Researcher: The target is the bacterial sirohydrochlorin cobaltochelatase protein.

Target sequence: MKKSLLVVAHGSRRQASNDEVRALTERVRAESNERFAAIECAFLELAEPSIPDGLERLIADGAAHITVLPYFLAAGRHVIEDIPEEVSTTQSKHPDVHIEIAPYLGTSETMPRLLLTMLADSAATSV

Starting minibinder: SDEEEAYSAMLDAMFNETTSLLRRAANTDSIEELKKILKELEKLEDKVEKILRDDGESENLFGFVTIAIKAVQMKISELEAAQQ

Predicted starting complex, target first:
């Protein structure tokens, strides 16, 4: 059974930043090759949809398994407390749906190496 | 607003400074230079912490600096291990 994905960001007063998260989510959807039944984004604050609204929409569309991916580079109060609390509230309303929270993006062990690789002089001349 | 534009410009400048430090780190195998870069990143982390707000832009910058520190630490560790 395919999982649905909810990419969760903090939300920003700068709407251009929120639109970047939405655009990233669309790119993830385009690259998924149908590995996910649905891919949506949601925001903890300052932007729509909210996390509960994003989860409810996926559930209303038939999702039985949802993975929440926190789009955060650092673990602060939101990653540790707020996102789990909001997910738990929706989970309690839908006991037949499985909602899990993936590790936040910044935990990837490849991230430090990715940064160094991206910034190395990859075009260093052979001279 | 003017206040929001100034704040965003400050975040952009700190992002660019972090990127410059990472570029220096990516292009050296000197453990001594990497330790200098690490100290500069730690100072930058303190500056970012002072301007943190409860919004995604400043939190993402802080996370970026934190990961940059981990990246430089990782490279130092790999170079030290290679000397054994």
């Amino acid at each position: 059974m395919k999982k649905s994905l909810l990419v969760v960001a903090h939300g920003s007063r700068r709407q251009a930043s929120n639109d970047e998260v939405r655009a990233l989510t669309e790119r993830v959807r385009a690259e998924s090759n149908e590995r996910f039944a649905a891919i949506e984004c949601a925001f903890l604050e300052l932007a729509e949809p909210s996390i509960p609204d994003g989860l409810e929409r996926l559930i209303a569309d038939g999702a039985a398994h949802i993975t929440v991916l926190p789009y955060f580079l650092a673990a602060g109060r939101h990653v540790i407390e707020d996102i789990p609390e909001e997910v738990s509230t929706t989970q309690s309303k839908h006991p037949d749906v499985h909602i899990e929270i993936a590790p936040y993006l910044g935990t990837s062990e490849t991230m430090p190496r990715l940064l160094l690789t991206m910034l190395a002089d990859s075009a260093a001349t052979s001279v | 607003s003017d206040e929001e534009e100034a704040y965003s410009a400050m975040l952009d400048a700190m992002f660019n400074e972090t990127t410059s430090l990472l570029r220096r780190a990516a292009n050296t195998d000197s453990i001594e230079e990497l330790k200098k870069i690490l100290k500069e990143l730690e100072k930058l982390e303190d500056k970012v912490e002072k301007i943190l707000r409860d919004d995604g832009e400043s939190e993402n910058l802080f996370g970026f600096v934190t990961i940059a520190i981990k990246a430089v630490q990782m490279k130092i560790s790999e170079l030290e291990a290679a000397q054994q």

Modeller: All structures and effects on binding here are computed estimates, plausible but not measured.

Researcher: The first trial is E57T/E78M. The binder's Glu57 and Glu78 form salt bridges with the target's Arg14 and Arg113, respectively. Will these mutations let the binder engage more strongly?

Modeller: No, it is predicted to bind far less strongly. Thr57 hydrogen-bonds to target Ser12 and Ser17, Met78 finds no steady partner, and binder Thr19 and Arg23 leave target Leu119. Removing the acids that face those arginines probably hurts, though their shares can't be separated.

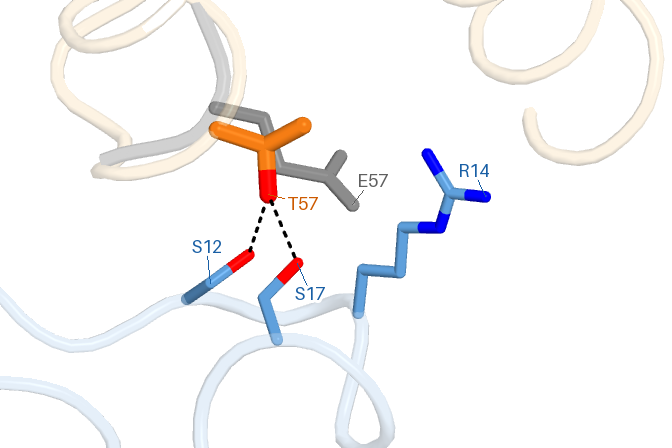
E57T beside target Ser12, Arg14 and Ser17, with the old side chain gray, the new one orange and the target blue. Dashes in these pictures mark polar contacts in a single prediction; the description keeps to bonds found in a majority of the models.

Researcher: Binder Ser8 only grazes target Arg14. Should S8F bind worse than the starting design?

Modeller: No, it should bind better, and it becomes the baseline. Phe8 lies against Arg14, and binder Glu4 gains a salt bridge with target Arg13. An aromatic ring likely offers arginine a broad face that serine cannot.

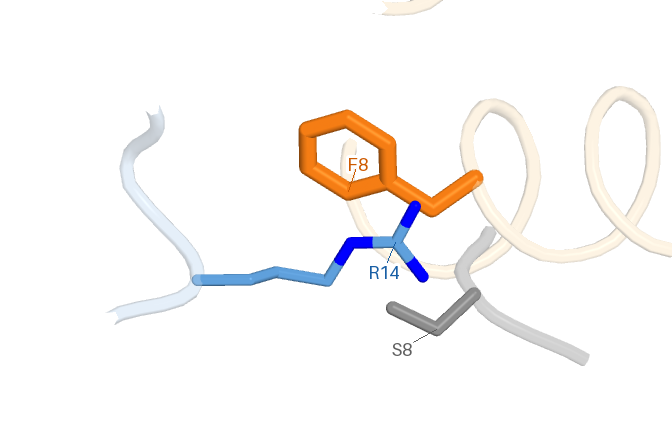
S8F beside target Arg14.

Researcher: Binder Ala71, in helix 3, sits against target Pro112 and Leu116. Is binding lost with A71Y?

Modeller: Yes, predicted binding declines sharply, and the binder can no longer be placed with confidence. Presumably a spot that fits a methyl group has no room for tyrosine.

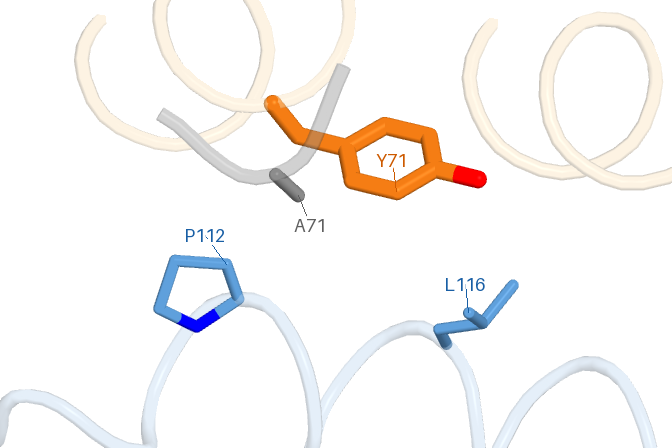
A71Y with target Pro112 and Leu116.

Researcher: Binder Asn27 touches target Ala120 and Asp121, hydrogen-bonding to the Leu119 and Asp121 backbone and the Asp121 side chain. Binder Lys70 brushes target Pro112. Will N27K/K70S strengthen binding?

Modeller: No, it is expected to be much weaker. Lys27 has no lasting contact, binder Ala26 loses Leu119, and Ser70 still brushes Pro112. The likelier cause is losing asparagine's short amide, which suits exposed backbone, but neither mutation is tested alone.

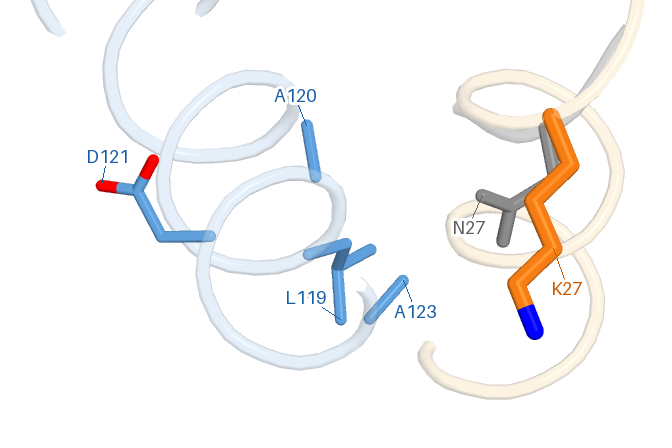
N27K with target Leu119, Ala120, Asp121 and Ala123.

Researcher: Binder Ala26, in helix 1, nestles among target Leu116, Leu119 and Ala120. Should A26E bind worse than the baseline?

Modeller: Yes, far worse in the prediction, with no reliable bound arrangement. Glutamate probably brings too much bulk, and an unpaired charge, into this nonpolar patch.

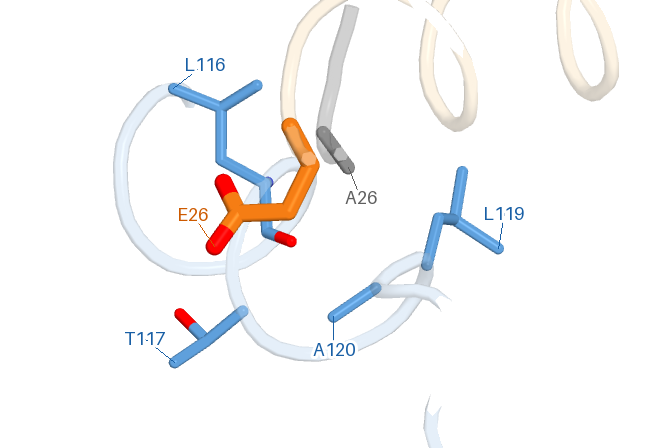
A26E with target Leu116, Thr117, Leu119 and Ala120.

Researcher: Binder Asp12 forms a salt bridge with target Arg14, and binder Phe64 rests on target Leu115. Is binding lost with D12L/F64V?

Modeller: Yes, modelled binding falls steeply. Leu12 has no steady partner, Val64 scarcely reaches target Leu73 and Leu115, and binder Asn60 loses its hydrogen bond to the Leu73 backbone. The missing charge pair and valine's short reach may both contribute.

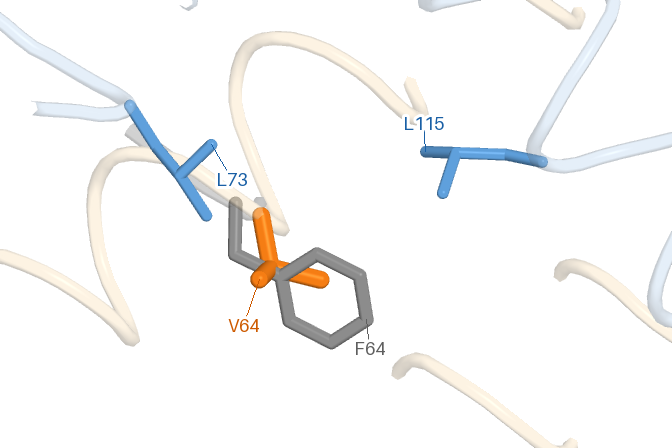
F64V with target Leu73 and Leu115.

Researcher: In the baseline, Asn60 has that backbone bond, and Lys70 skims target Pro112. Will N60Q/K70E make the binder hold more tightly?

Modeller: Yes, it is predicted to, and both mutations join the baseline. Gln60 hydrogen-bonds to the backbone of target Tyr71 and Leu73 and leans on Phe72, while Glu70 settles against Pro112. Binder Asn27 loses its bond to the target's Asp121 side chain, and binder Asp54 its salt bridge with target Arg77. Glutamine's longer reach plausibly outweighs those losses, though Glu70 may help too.

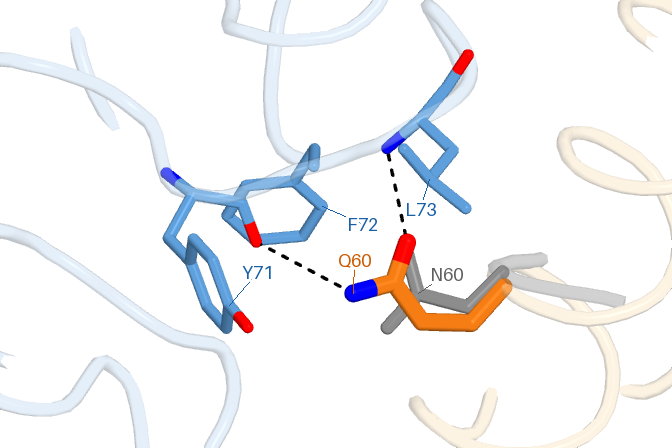
N60Q with target Tyr71, Phe72 and Leu73.

Researcher: Binder Thr19 touches target Leu119. Should we expect T19I to bind worse?

Modeller: No, it should bind about the same, so the baseline stays. Ile19 also touches Leu119, and binder Asn27 regains its bond to target Asp121. Extra hydrophobicity here apparently adds little.

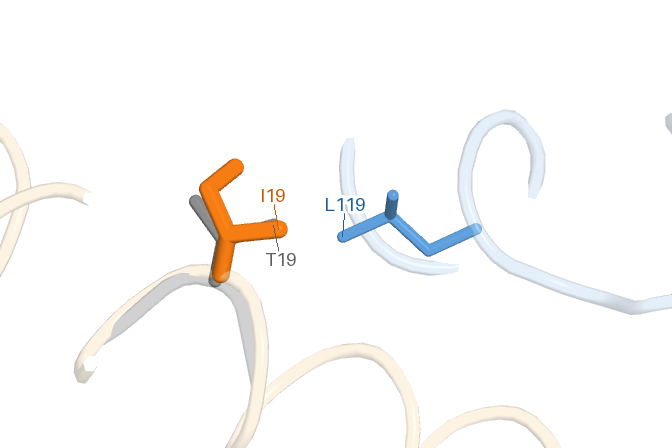
T19I beside target Leu119.

Researcher: Binder Phe8 lies on target Arg14, and binder Gln60 holds the target's loop from Tyr71 to Leu73. Is binding lost with F8E/Q60M?

Modeller: Yes, computed binding declines. Glu8 stays against Arg14, adding a salt bridge and a hydrogen bond from its own backbone. Binder Asp55 bonds to the target's Arg13 backbone, and binder Asn27 to target Asp121. However, Met60 touches Tyr71 and Leu73 without hydrogen bonds, and binder Arg53 approaches the like-charged Arg13. Those costs, perhaps with the loss of the ring, seem to exceed the gains.

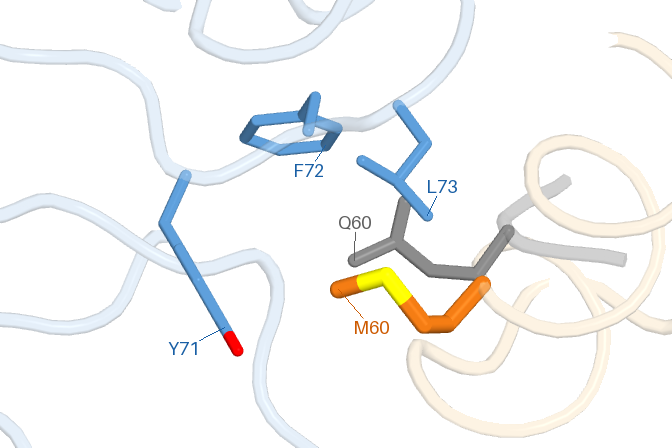
Q60M with target Tyr71, Phe72 and Leu73.

Researcher: Binder Phe64 meets target Leu115, while binder Ile67 contacts target Leu73, Gly106, Met111, Pro112 and Leu115. Will F64L/I67L engage the target more strongly?

Modeller: No, about as strongly by prediction, so neither is kept. Leu64 retains Leu115, and Leu67 only Leu73 and Met111. Binder Thr19 loses target Leu119, but binder Gly56 and Glu59 hydrogen-bond to target His10, and binder Glu57 pairs with target Arg14. The leucines seem to preserve enough nonpolar surface, and the polar gains may offset the rest.

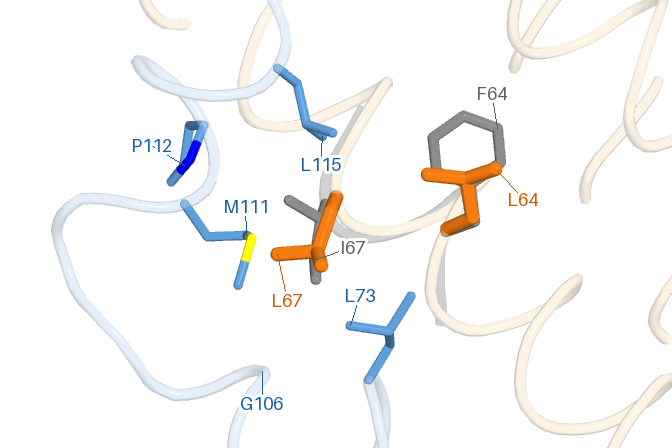
F64L/I67L with target Leu73, Gly106, Met111, Pro112 and Leu115.

Researcher: Binder Gly63 lightly touches target Leu73 and Ala74, next to Phe64 on target Leu115. Should G63A/F64L bind worse than the baseline?

Modeller: Yes, it should bind much worse. Ala63 presses on Leu73 and Ala74, and Leu64 on Leu73 and Leu115. Binder Gln60 loses its bond to target Tyr71, and binder Thr19 leaves target Leu119. Since F64L is tolerated alongside I67L, suspicion falls on the added methyl, which may wedge the helix away from the target's loop.

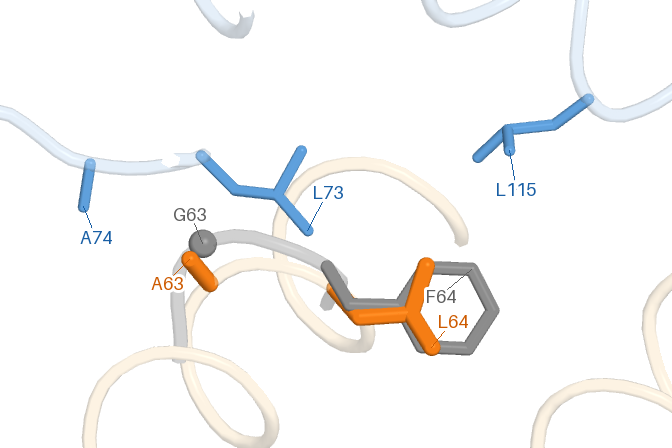
G63A/F64L with target Leu73, Ala74 and Leu115.

Researcher: Binder Ala25 just reaches target Leu116, and binder Glu59 grazes target His10, Phe72 and Ala74. Is binding lost with A25M/E59K?

Modeller: Yes, predicted binding drops heavily, leaving no trustworthy placement to read contacts from. Added bulk at 25 or reversed charge at 59, facing an arginine-rich site, could be responsible.

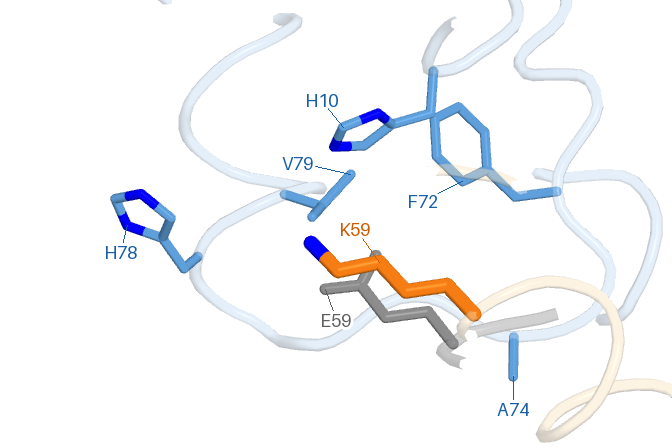
E59K with target His10, Phe72, Ala74, His78 and Val79.

Researcher: Binder Glu49, in helix 2, has no steady contact with the target. Will E49K strengthen binding?

Modeller: No, expected binding is about the same, and Glu49 stays. Lys49 also finds no partner, which probably explains why the charge reversal is tolerated.

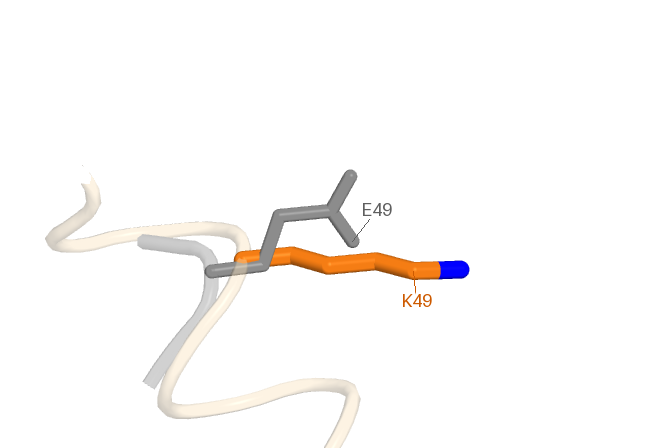
E49K, with no target residue near enough to draw.

Researcher: Binder Glu59 still skims target His10, Phe72 and Ala74, while binder Thr66 makes no lasting contact. Should E59T/T66S bind worse?

Modeller: No, it should bind better, and it becomes the baseline. Thr59 lightly touches target Phe72, Ala74 and His78, and Ser66 remains unengaged. Binder Asn27 recovers its bond to target Asp121, and binder Asp54 its salt bridge with target Arg77. A smaller, neutral residue at 59 may ease the fit, but the local contacts don't clearly explain the gain, and Ser66 may contribute.

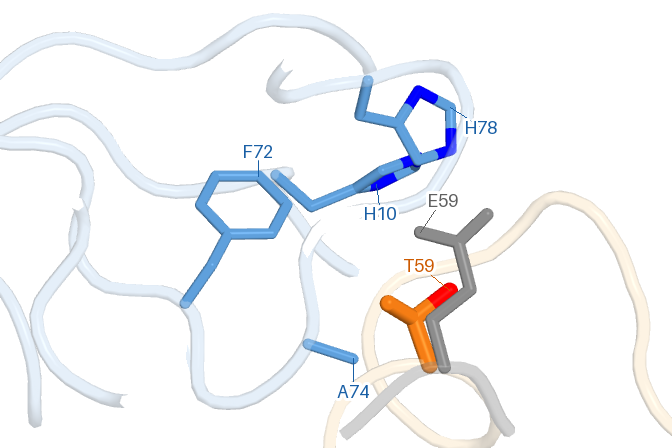
E59T with target His10, Phe72, Ala74 and His78.

Researcher: Binder Asp46, in helix 2, has no regular target partner. Is binding lost with D46G?

Modeller: No, it is predicted to be preserved, though without a gain the mutation is dropped. Gly46 is likewise out of contact. Glycine can destabilize a helix, but no cost shows here.

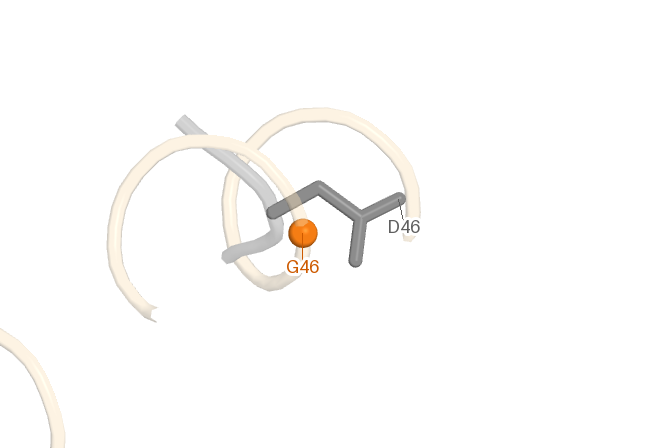
D46G, with no target residue near enough to draw.

Researcher: Binder Lys75 lies along target Leu116, and binder Glu78 pairs with target Arg113. Will K75L/E78M let the binder engage more strongly?

Modeller: No, less strongly, as modelled. Leu75 keeps the Leu116 contact, but Met78 holds nothing steadily, and binder Asn27 loses its bond to the target's Asp121 side chain. Both trials containing E78M fare worse, suggesting that the salt bridge matters, although neither isolates it.

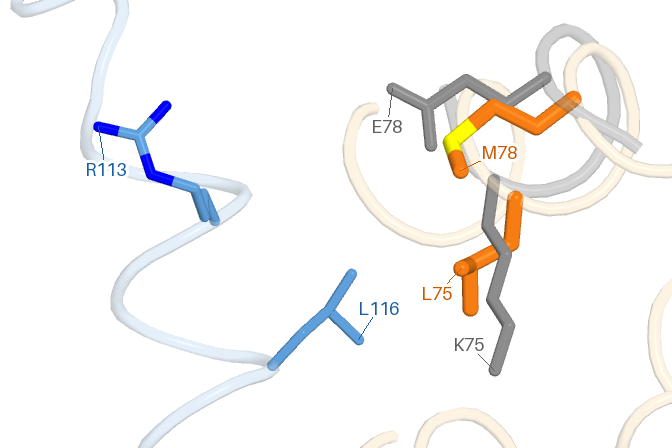
K75L/E78M with target Arg113 and Leu116.

Researcher: Binder Thr19 rests on target Leu119, and binder Lys47, in helix 2, has no stable contact. Should T19I/K47R bind worse than the baseline?

Modeller: No, it should bind about the same, and the baseline stands. Ile19 keeps Leu119 and Arg47 gains no partner, so the interface seems little changed.

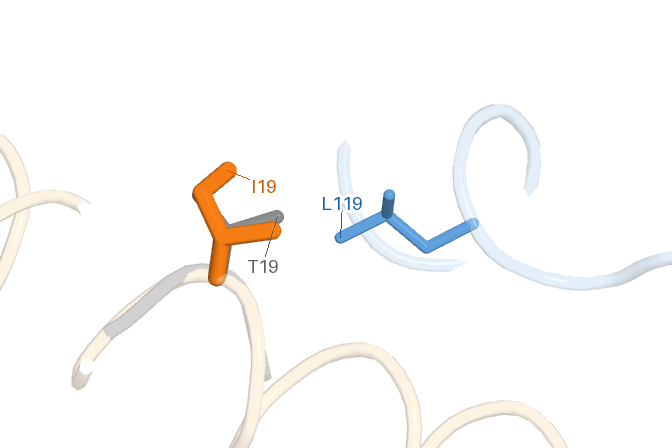
T19I beside target Leu119.

Researcher: Which design comes out best overall?

Modeller: The one carrying S8F/E59T/N60Q/T66S/K70E. It is predicted to bind far better than the start, with a confidently modelled interface.

Final sequence: SDEEEAYFAMLDAMFNETTSLLRRAANTDSIEELKKILKELEKLEDKVEKILRDDGESTQLFGFVSIAIEAVQMKISELEAAQQ

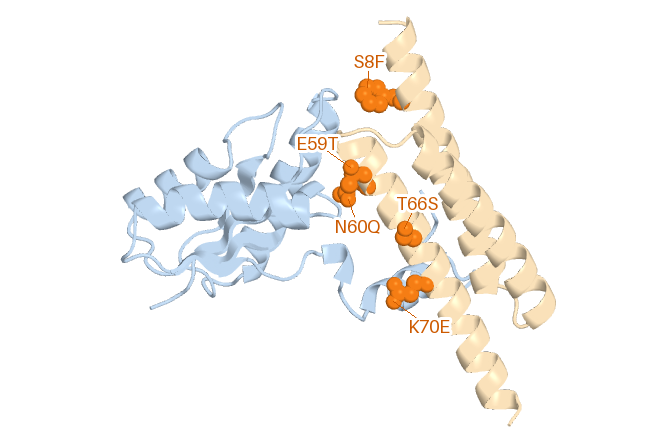
The final complex, with the target pale blue, the binder pale orange and side chains that differ from the start as orange spheres.

Researcher: What does this target want from a binder?

Modeller: The predictions favor a nonpolar face against the target's stretch from Met111 to Ala120, supplied by binder Leu22, Ala26, Phe64, Ile67, Ala71 and Met74. Positions 26 and 71 do best small, leucines at 64 and 67 are tolerated together, and 19 accepts threonine or isoleucine.

Around that face, they favor amides that reach target backbone: binder Asn27 for Leu119 and Asp121, and binder Gln60 for Tyr71 and Leu73, with Thr59 and Gly63 nearby. The target's arginines suit acids, with binder Glu4, Asp12, Asp54 and Glu78 meeting Arg13, Arg14, Arg77 and Arg113, respectively. Arg14 also suits an aromatic ring at binder position 8.

They disfavor bulk at 71 and a larger, charged residue at 26. Less certainly, because the mutations come in pairs, they disfavor removing those amides or salt bridges, lysine at 59, alanine at 63 and valine at 64. The mutations tried in helix 2 make little predicted difference.